Researcher: The target is a putative nucleoprotein/polynucleotide-associated enzyme from Oceanospirillaceae.

Target sequence: MAGSLKDQLLNMGLVDKKKAKQAETEKRQQKKKASKARKSGQAVVDEQAEKQQQLEQQRKAKQEKDRELNRQRDEERRNREIEAQCRQMINQHHIALPKDGEVAYNFVYDKKVKTLYVDDTLQGQLIRGQLAIAVLEEKFYLLPDLFAEKIEQRIPDYVIRIEPEEEPDEDDPYADYKIPDDLMW

Starting minibinder: GEESEEERREREERIERLREKLEKLQELLQGFLRAAEKTGRFRSNQFEIMRVIIEELREKIQELEAAQ

Co-folded model of the target and the binder:
């Protein structure tokens, strides 16, 4: 195959010399316009590439800041959910203090002595470790030990642990060393 | 304003009453510690309560004495 059909037509001279000259002139003008536009467009492309790189760096910095903010918001939401769980357990399972409680039960909270007024039954349960004290917004609640354990696993600061002791009997070795009520602040 | 003689006397009487309470509580603590050593059983809640009250009494006395 000696050549394309297009080349054969050109060799036969069927193309008008005037039209060929016009086409060549237009091609040169288009080539000059393309060369001039290429140089101007190349300088614009280089400036756009620098701006594009700066914008991409700004986008990456913003994305990282946004990811950090989202992590903080997610952690805050999780903490609020945990606090709500503990509040609900306290509200649902706390044991109401008797209105006429005559027994002062003292304990230390936040380096201060606090007092709950209970009855003999509640005092015994506290001494034996069957009840624990939960604290919510500076208010104290009696809870069965089971729920106090669940709250402590979530937020240890919400539970006040008091070491269980043997219930006093006739031979209480500490009987003479009880703190008198008049020494309480 | 200058503290009156009556106001000074009242403050000194408050300090003395607090010192008497502190001495009584310190004696009580000594007995408590002897009972704990003798029995080998320690009531940590009562001990912490005594410590807190003693510290509060000492701080209150110090505050009243510093006001002189």
């Amino acid at each position: 195959m000696a050549g394309s059909l297009k080349d054969q037509l050109l060799n036969m001279g069927l193309v008008d010399k005037k039209k060929a000259k016009q086409a060549e002139t237009e091609k040169r003008q288009q080539k000059k316009k393309a060369s001039k536009a290429r140089k101007s467009g190349q300088a614009v492309v280089d400036e756009q590439a620098e701006k594009q790189q700066q914008l991409e760096q700004q986008r990456k910095a913003k994305q990282e800041k946004d990811r950090e903010l989202n992590r903080q918001r997610d952690e805050e939401r999780r903490n609020r959910e945990i606090e709500a769980q503990c509040r609900q357990m306290i509200n649902q399972h706390h044991i109401a203090l008797p209105k006429d409680g005559e027994v002062a039960y003292n304990f230390v909270y936040d380096k201060k002595v606090k007092t709950l007024y209970v009855d003999d039954t509640l005092q015994g349960q506290l001494i034996r470790g069957q009840l624990a004290i939960a604290v919510l917004e500076e208010k104290f609640y009696l809870l069965p030990d089971l729920f106090a354990e669940k709250i402590e696993q979530r937020i240890p600061d919400y539970v006040i642990r008091i070491e269980p002791e043997e219930e006093p009997d006739e031979d209480d070795p500490y009987a003479d060393y009880k703190i008198p009520d008049d020494l309480m602040w | 304003g200058e503290e009156s003689e009556e106001e000074r006397r009242e403050r000194e009487e408050r300090i003395e009453r607090l010192r008497e309470k502190l001495e009584k509580l310190q004696e009580l603590l000594q007995g408590f510690l002897r009972a704990a050593e003798k029995t080998g059983r320690f009531r940590s809640n009562q001990f912490e309560i005594m410590r807190v009250i003693i510290e509060e009494l000492r701080e209150k006395i110090q505050e009243l004495e510093a006001a002189q």

Modeller: Every structure and effect on binding described here comes from computation rather than experiment.

Researcher: The first variant is Arg41Leu+Ile53Ala. In the binder's loop, Arg41 forms a salt bridge with target Glu166 and a backbone hydrogen bond to Tyr174. Ile53, in helix 2, touches target Val113 and Met184. Does the pair improve predicted binding?

Modeller: Yes, and both mutations carry forward. Leu41 keeps the backbone bond without the salt bridge, while Ala53 meets target Trp185. A smaller side chain may let helix 2 settle better, though this pair cannot show which mutation helps.

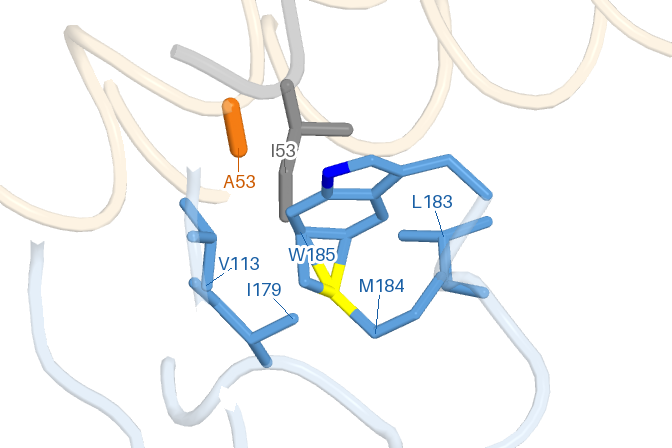
Ile53Ala near target Val113, Met184 and Trp185, with the old side chain gray, the new one orange and target residues blue. In every panel, a dashed line is a polar contact in that particular model; some don't hold up in repeat predictions, and the text doesn't count them.

Researcher: In helix 1, Phe32 touches target Tyr174, and Ala35 touches Tyr174 and Tyr177. Helix 2's Ile49 lies against target Asn106, Phe107, Val113 and Ile179. Is Phe32Val+Ala35Val+Ile49Val an improvement or a regression?

Modeller: A predicted improvement, making it the best design so far. The valines retain those partners, and Val35 adds target Pro173. Compact hydrophobic groups seem to fit these surfaces, but their separate contributions are unknown.

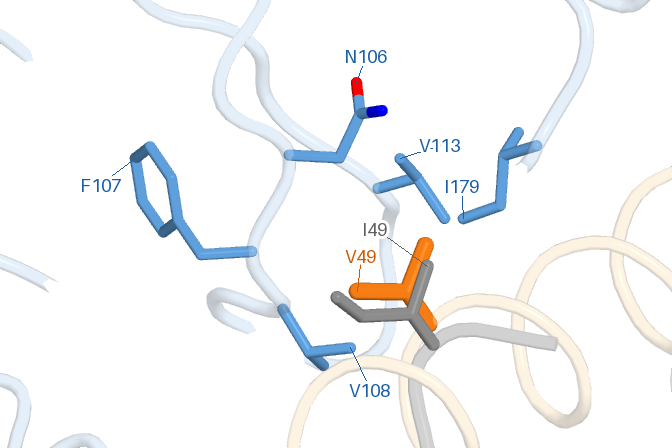
Ile49Val among target Asn106, Phe107, Val113 and Ile179.

Researcher: Loop residue Arg43 forms salt bridges with target Glu165 and Asp172 and touches Tyr174. Helix 2's Glu48 touches target Val108. Is Arg43Ala+Glu48Arg expected to increase affinity?

Modeller: No, a decrease is expected. Ala43 and Arg48 still reach target Tyr174 and Val108, respectively, but the salt bridges disappear. Leaving that acidic loop without its positive partner is the likely cost.

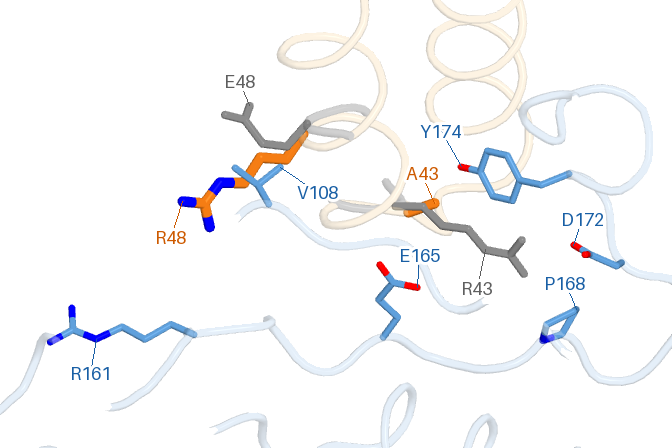
Arg43Ala+Glu48Arg with target Val108, Glu165, Asp172 and Tyr174.

Researcher: Helix 1's Leu28 rests against target Tyr177 and Pro180, and Glu48 against target Val108. Is binding lost with Leu28Met+Glu48Pro?

Modeller: Yes, modelled binding declines. Met28 adds target Lys178, while Pro48 only grazes Val108. Proline lacks the backbone hydrogen that helices use for bonding and may unsettle helix 2, although methionine could also contribute.

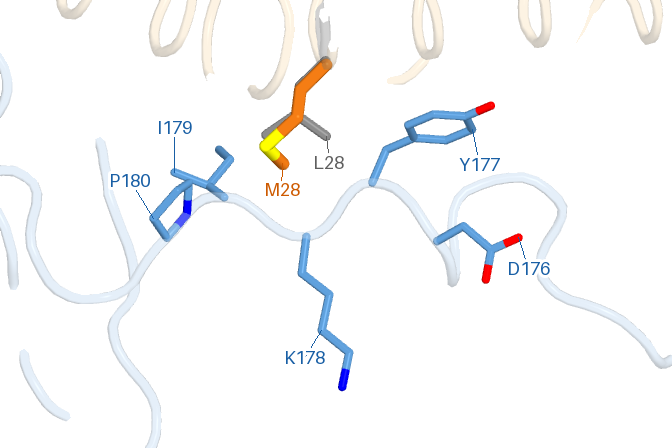
Leu28Met beside target Tyr177, Lys178 and Pro180.

Researcher: Assume Ala53Met is introduced alone, where alanine touches target Trp185. Is binding predicted to drop?

Modeller: Yes, it's predicted to drop. Met53 reaches target Val113, Ile179, Leu183 and Trp185, but binder Val49 loses target Ile179, and binder Val52 loses target Lys111. The extra bulk appears to gain contacts at its neighbours' expense.

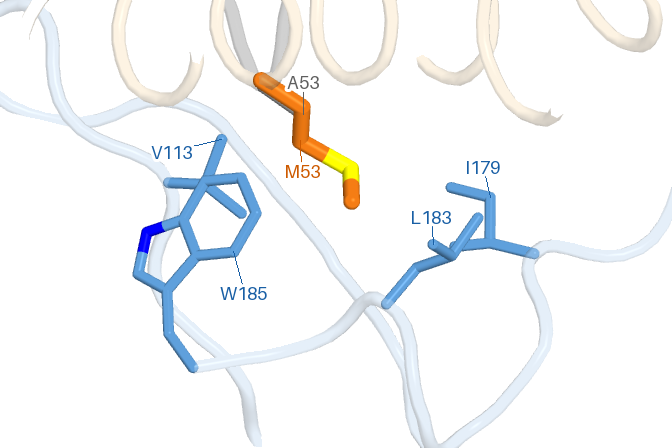
Ala53Met among target Val113, Ile179, Leu183 and Trp185.

Researcher: Leu28 touches target Tyr177 and Pro180, and Val35 touches target Pro173, Tyr174 and Tyr177. Helix 2's Glu56 lies against target Lys112 and Trp185 and hydrogen bonds to Val113's backbone. Does Leu28Ile+Val35Ala+Glu56Met improve binding?

Modeller: No, it makes predicted binding much worse. Ile28 keeps its partners, but Ala35 retains only Tyr174. Met56 touches target Lys112, Val113 and Met184 without the hydrogen bond. Losing that bond and the valine's reach could both matter.

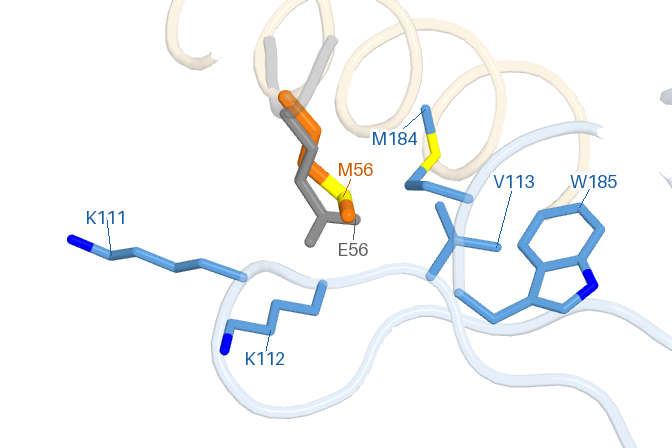
Glu56Met near target Lys112, Val113, Met184 and Trp185.

Researcher: In helix 1, Arg34 grazes target Tyr177 and Thr39 touches target Pro173. Arg43 pairs with target Glu165 and Asp172. Is Arg34Trp+Thr39Trp+Arg43Ile an improvement or a regression?

Modeller: A large predicted regression. The binder cannot be placed reliably, so its new contacts are unknown. Bulky tryptophans and the loss of positive charge are plausible causes, but remain guesses.

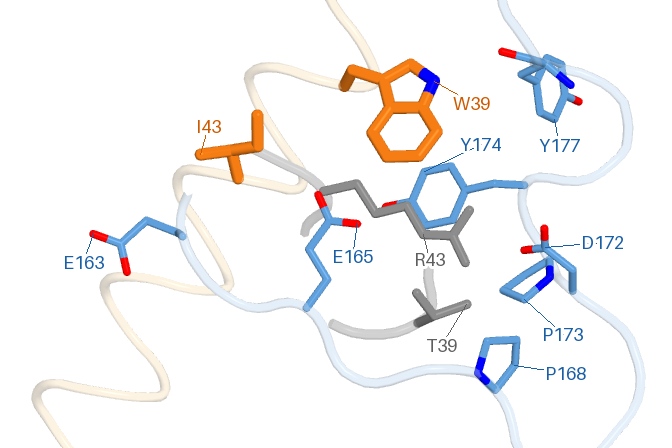
Arg43Ile+Thr39Trp, laid onto the earlier design's pose, near target Glu165, Asp172, Pro173 and Tyr174.

Researcher: Helix 1's Gly31 scarcely reaches target Tyr177, and Val32 touches target Tyr174. Is Gly31Leu+Val32Glu expected to increase affinity?

Modeller: No, a decrease is expected. Leu31 meets Tyr177 and Glu32 hydrogen bonds to Tyr174, yet binder Leu28 and Val35 lose target Pro180 and Tyr177, respectively. Arg43's salt bridge to target Glu165 also goes. Added bulk and negative charge may displace this acidic loop.

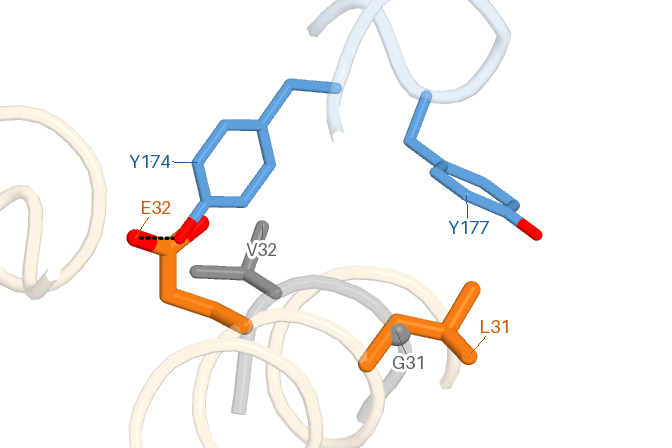
Gly31Leu+Val32Glu beside target Tyr174 and Tyr177.

Researcher: Gln62, in helix 2, makes no consistent target contact. Is binding lost with Gln62Ala?

Modeller: No, it's predicted to be preserved. Ala62 has no regular partner either, which probably explains the tolerance. Gln62 stays.

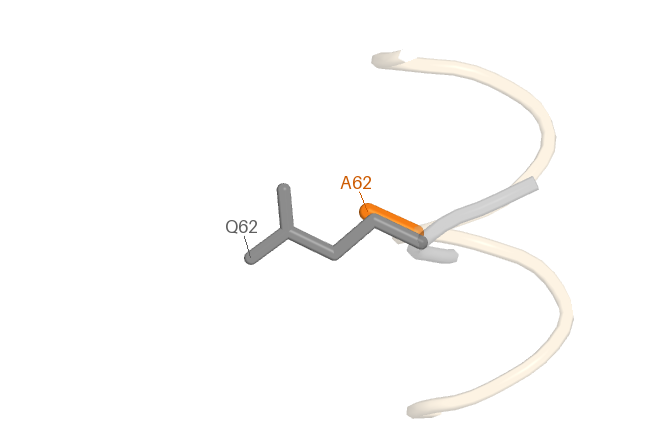
Gln62Ala, with no target residue close enough to draw.

Researcher: Assume Ser44Arg is introduced at the start of helix 2, where serine brushes target Glu163 and Glu165. Is binding predicted to drop?

Modeller: No, it's predicted to rise, and Arg44 joins the best design so far. It lies along target Glu163 and forms a salt bridge with it. That charge pairing likely outweighs binder Glu48's lost contact with target Val108.

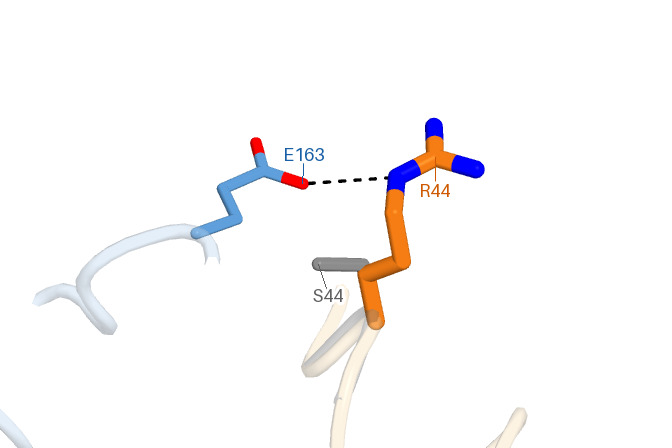
Ser44Arg beside target Glu163.

Researcher: Helix 2's Gln46 hydrogen bonds to the backbone of target Tyr177 and touches Ile179. Does Gln46Arg improve binding?

Modeller: No, the prediction is roughly neutral, so Gln46 stays. Arg46 keeps those interactions and adds a bond to target Tyr174's backbone, while binder Lys21 loses its bond to target Asp182's backbone. The changes may cancel.

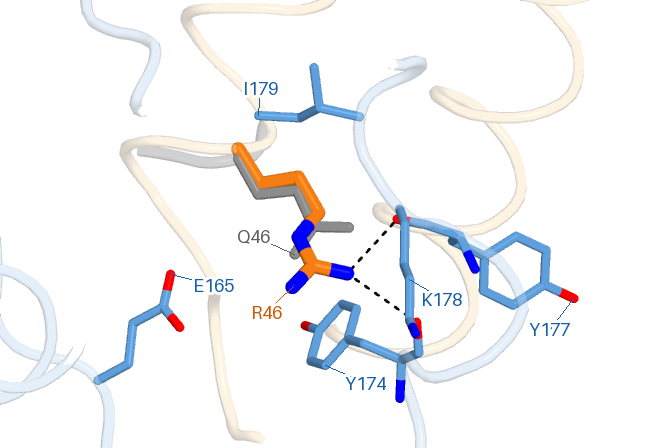
Gln46Arg near target Tyr174, Tyr177 and Ile179.

Researcher: Helix 1's Arg14 only skims target Trp185, which Ala53 also contacts. Is Arg14Met+Ala53Met an improvement or a regression over the best design so far?

Modeller: A large regression in computed binding. Met14 finds no lasting contact. Met53 again reaches target Val113, Ile179, Leu183 and Trp185, but binder Gln46 and Val49 lose Ile179, and binder Leu25 loses target Pro180. That suggests crowding again, though removing Arg14 may add to the cost.

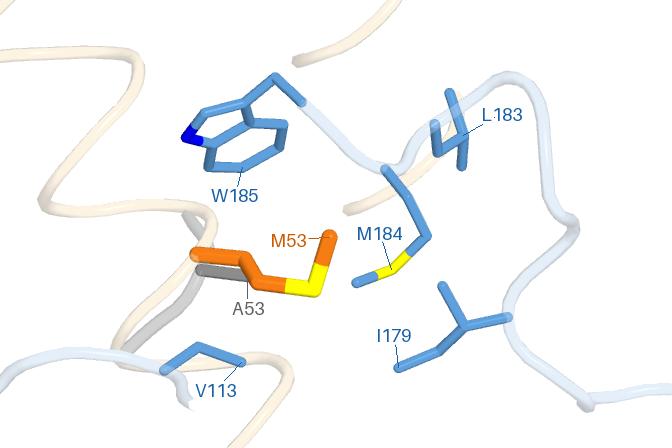
Ala53Met with target Val113, Ile179, Leu183, Met184 and Trp185.

Researcher: In the loop, Leu41 touches target Glu166, and its backbone bonds to Tyr174. Is Leu41Lys expected to increase affinity?

Modeller: No, little change is expected, and Leu41 stays. Lys41 keeps both interactions and adds a salt bridge with Glu166. Arginine, leucine and lysine all preserve the backbone bond, which may matter more than the side chain.

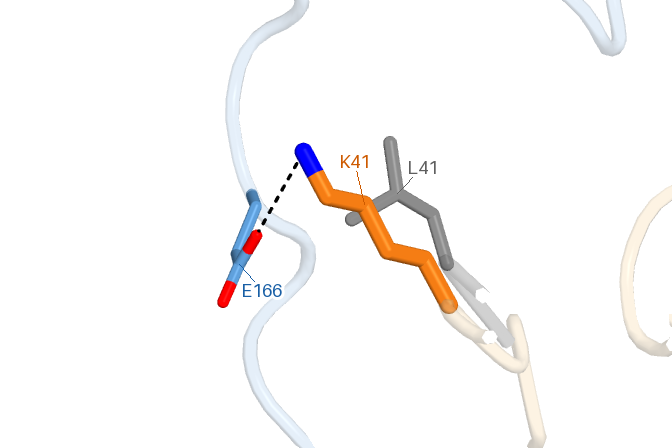
Leu41Lys beside target Glu166.

Researcher: Back at the alanine against target Trp185, is binding lost with Ala53Leu?

Modeller: Yes, predicted binding declines sharply. Leu53 contacts target Val113, Ile179, Met184 and Trp185, while binder Leu25 and Gln46 lose target Pro180 and Ile179, respectively. Like methionine, leucine seems to wedge the target's tail away from its other partners.

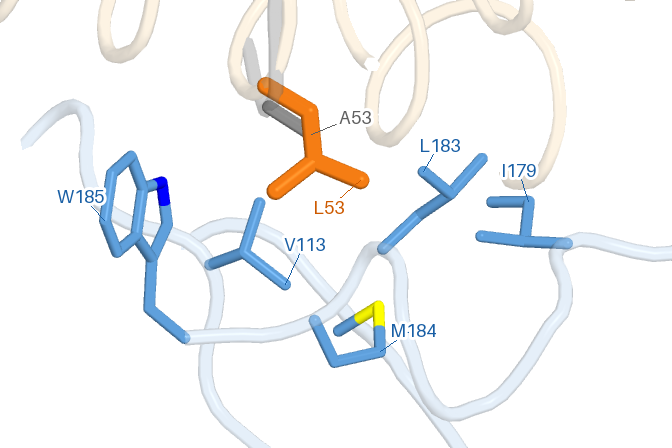
Ala53Leu among target Val113, Ile179, Met184 and Trp185.

Researcher: Assume Phe42Met+Glu56His is introduced. Loop residue Phe42 grazes target Tyr174, while Glu56 touches target Lys112 and Trp185 and bonds to Val113's backbone. Is binding predicted to drop?

Modeller: Yes, it's predicted to drop steeply. Met42 only brushes target Glu165 and Tyr174, and His56 holds no stable contact. Both Glu56 replacements lose the backbone bond, suggesting that it matters, though neither comes alone.

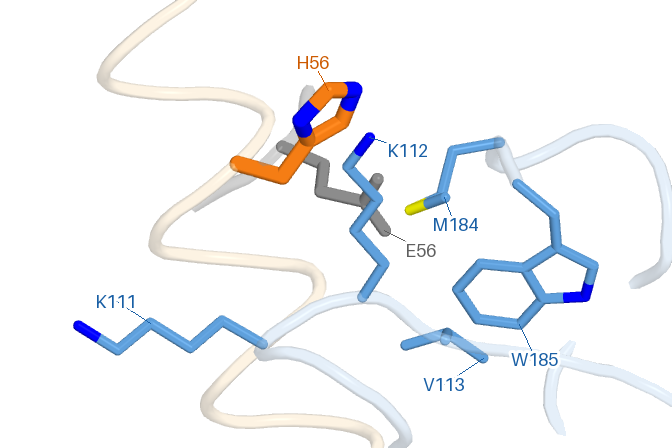
Glu56His near target Lys112, Val113 and Trp185.

Researcher: Which design is best overall?

Modeller: The one carrying Phe32Val+Ala35Val+Arg41Leu+Ser44Arg+Ile49Val+Ile53Ala. It is predicted to bind far better than the starting design, with a confidently modelled interface.

Final sequence: GEESEEERREREERIERLREKLEKLQELLQGVLRVAEKTGLFRRNQFEVMRVAIEELREKIQELEAAQ

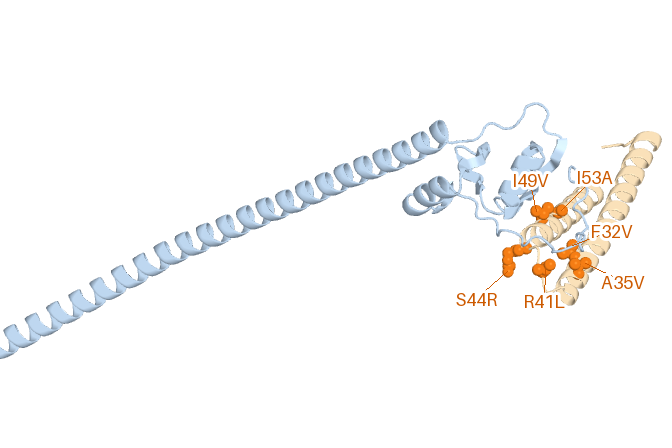
The final complex, with the target pale blue, the binder pale orange and side chains that differ from the start as orange spheres.

Researcher: What does this target want from a binder?

Modeller: The predictions favor a hydrophobic face of modest bulk. On helix 1, Leu25, Leu28, Val32 and Val35 cover the target's Pro173, Tyr174, Tyr177, Pro180 and Trp185. On helix 2, Val49 and Val52 meet the target's strands around Phe107 and Val113, while Met50 and Leu57 meet target Ile179 and Trp185. Position 53 does best small, as alanine.

Around that face, they favor positive side chains at 43 and 44, facing target Glu163, Glu165 and Asp172, with the clearest evidence for Arg44. Binder Asn45, Gln46 and Glu56 supply hydrogen bonds to the target's backbone. Position 41 tolerates lysine, 46 arginine and 62 alanine.

They argue against methionine or leucine at 53, despite the extra contacts. Less certainly, because these mutations come in combinations, they also discourage replacing Arg43 or Glu56, putting proline in helix 2, and adding large side chains or negative charge beside the target's Tyr174 and Tyr177.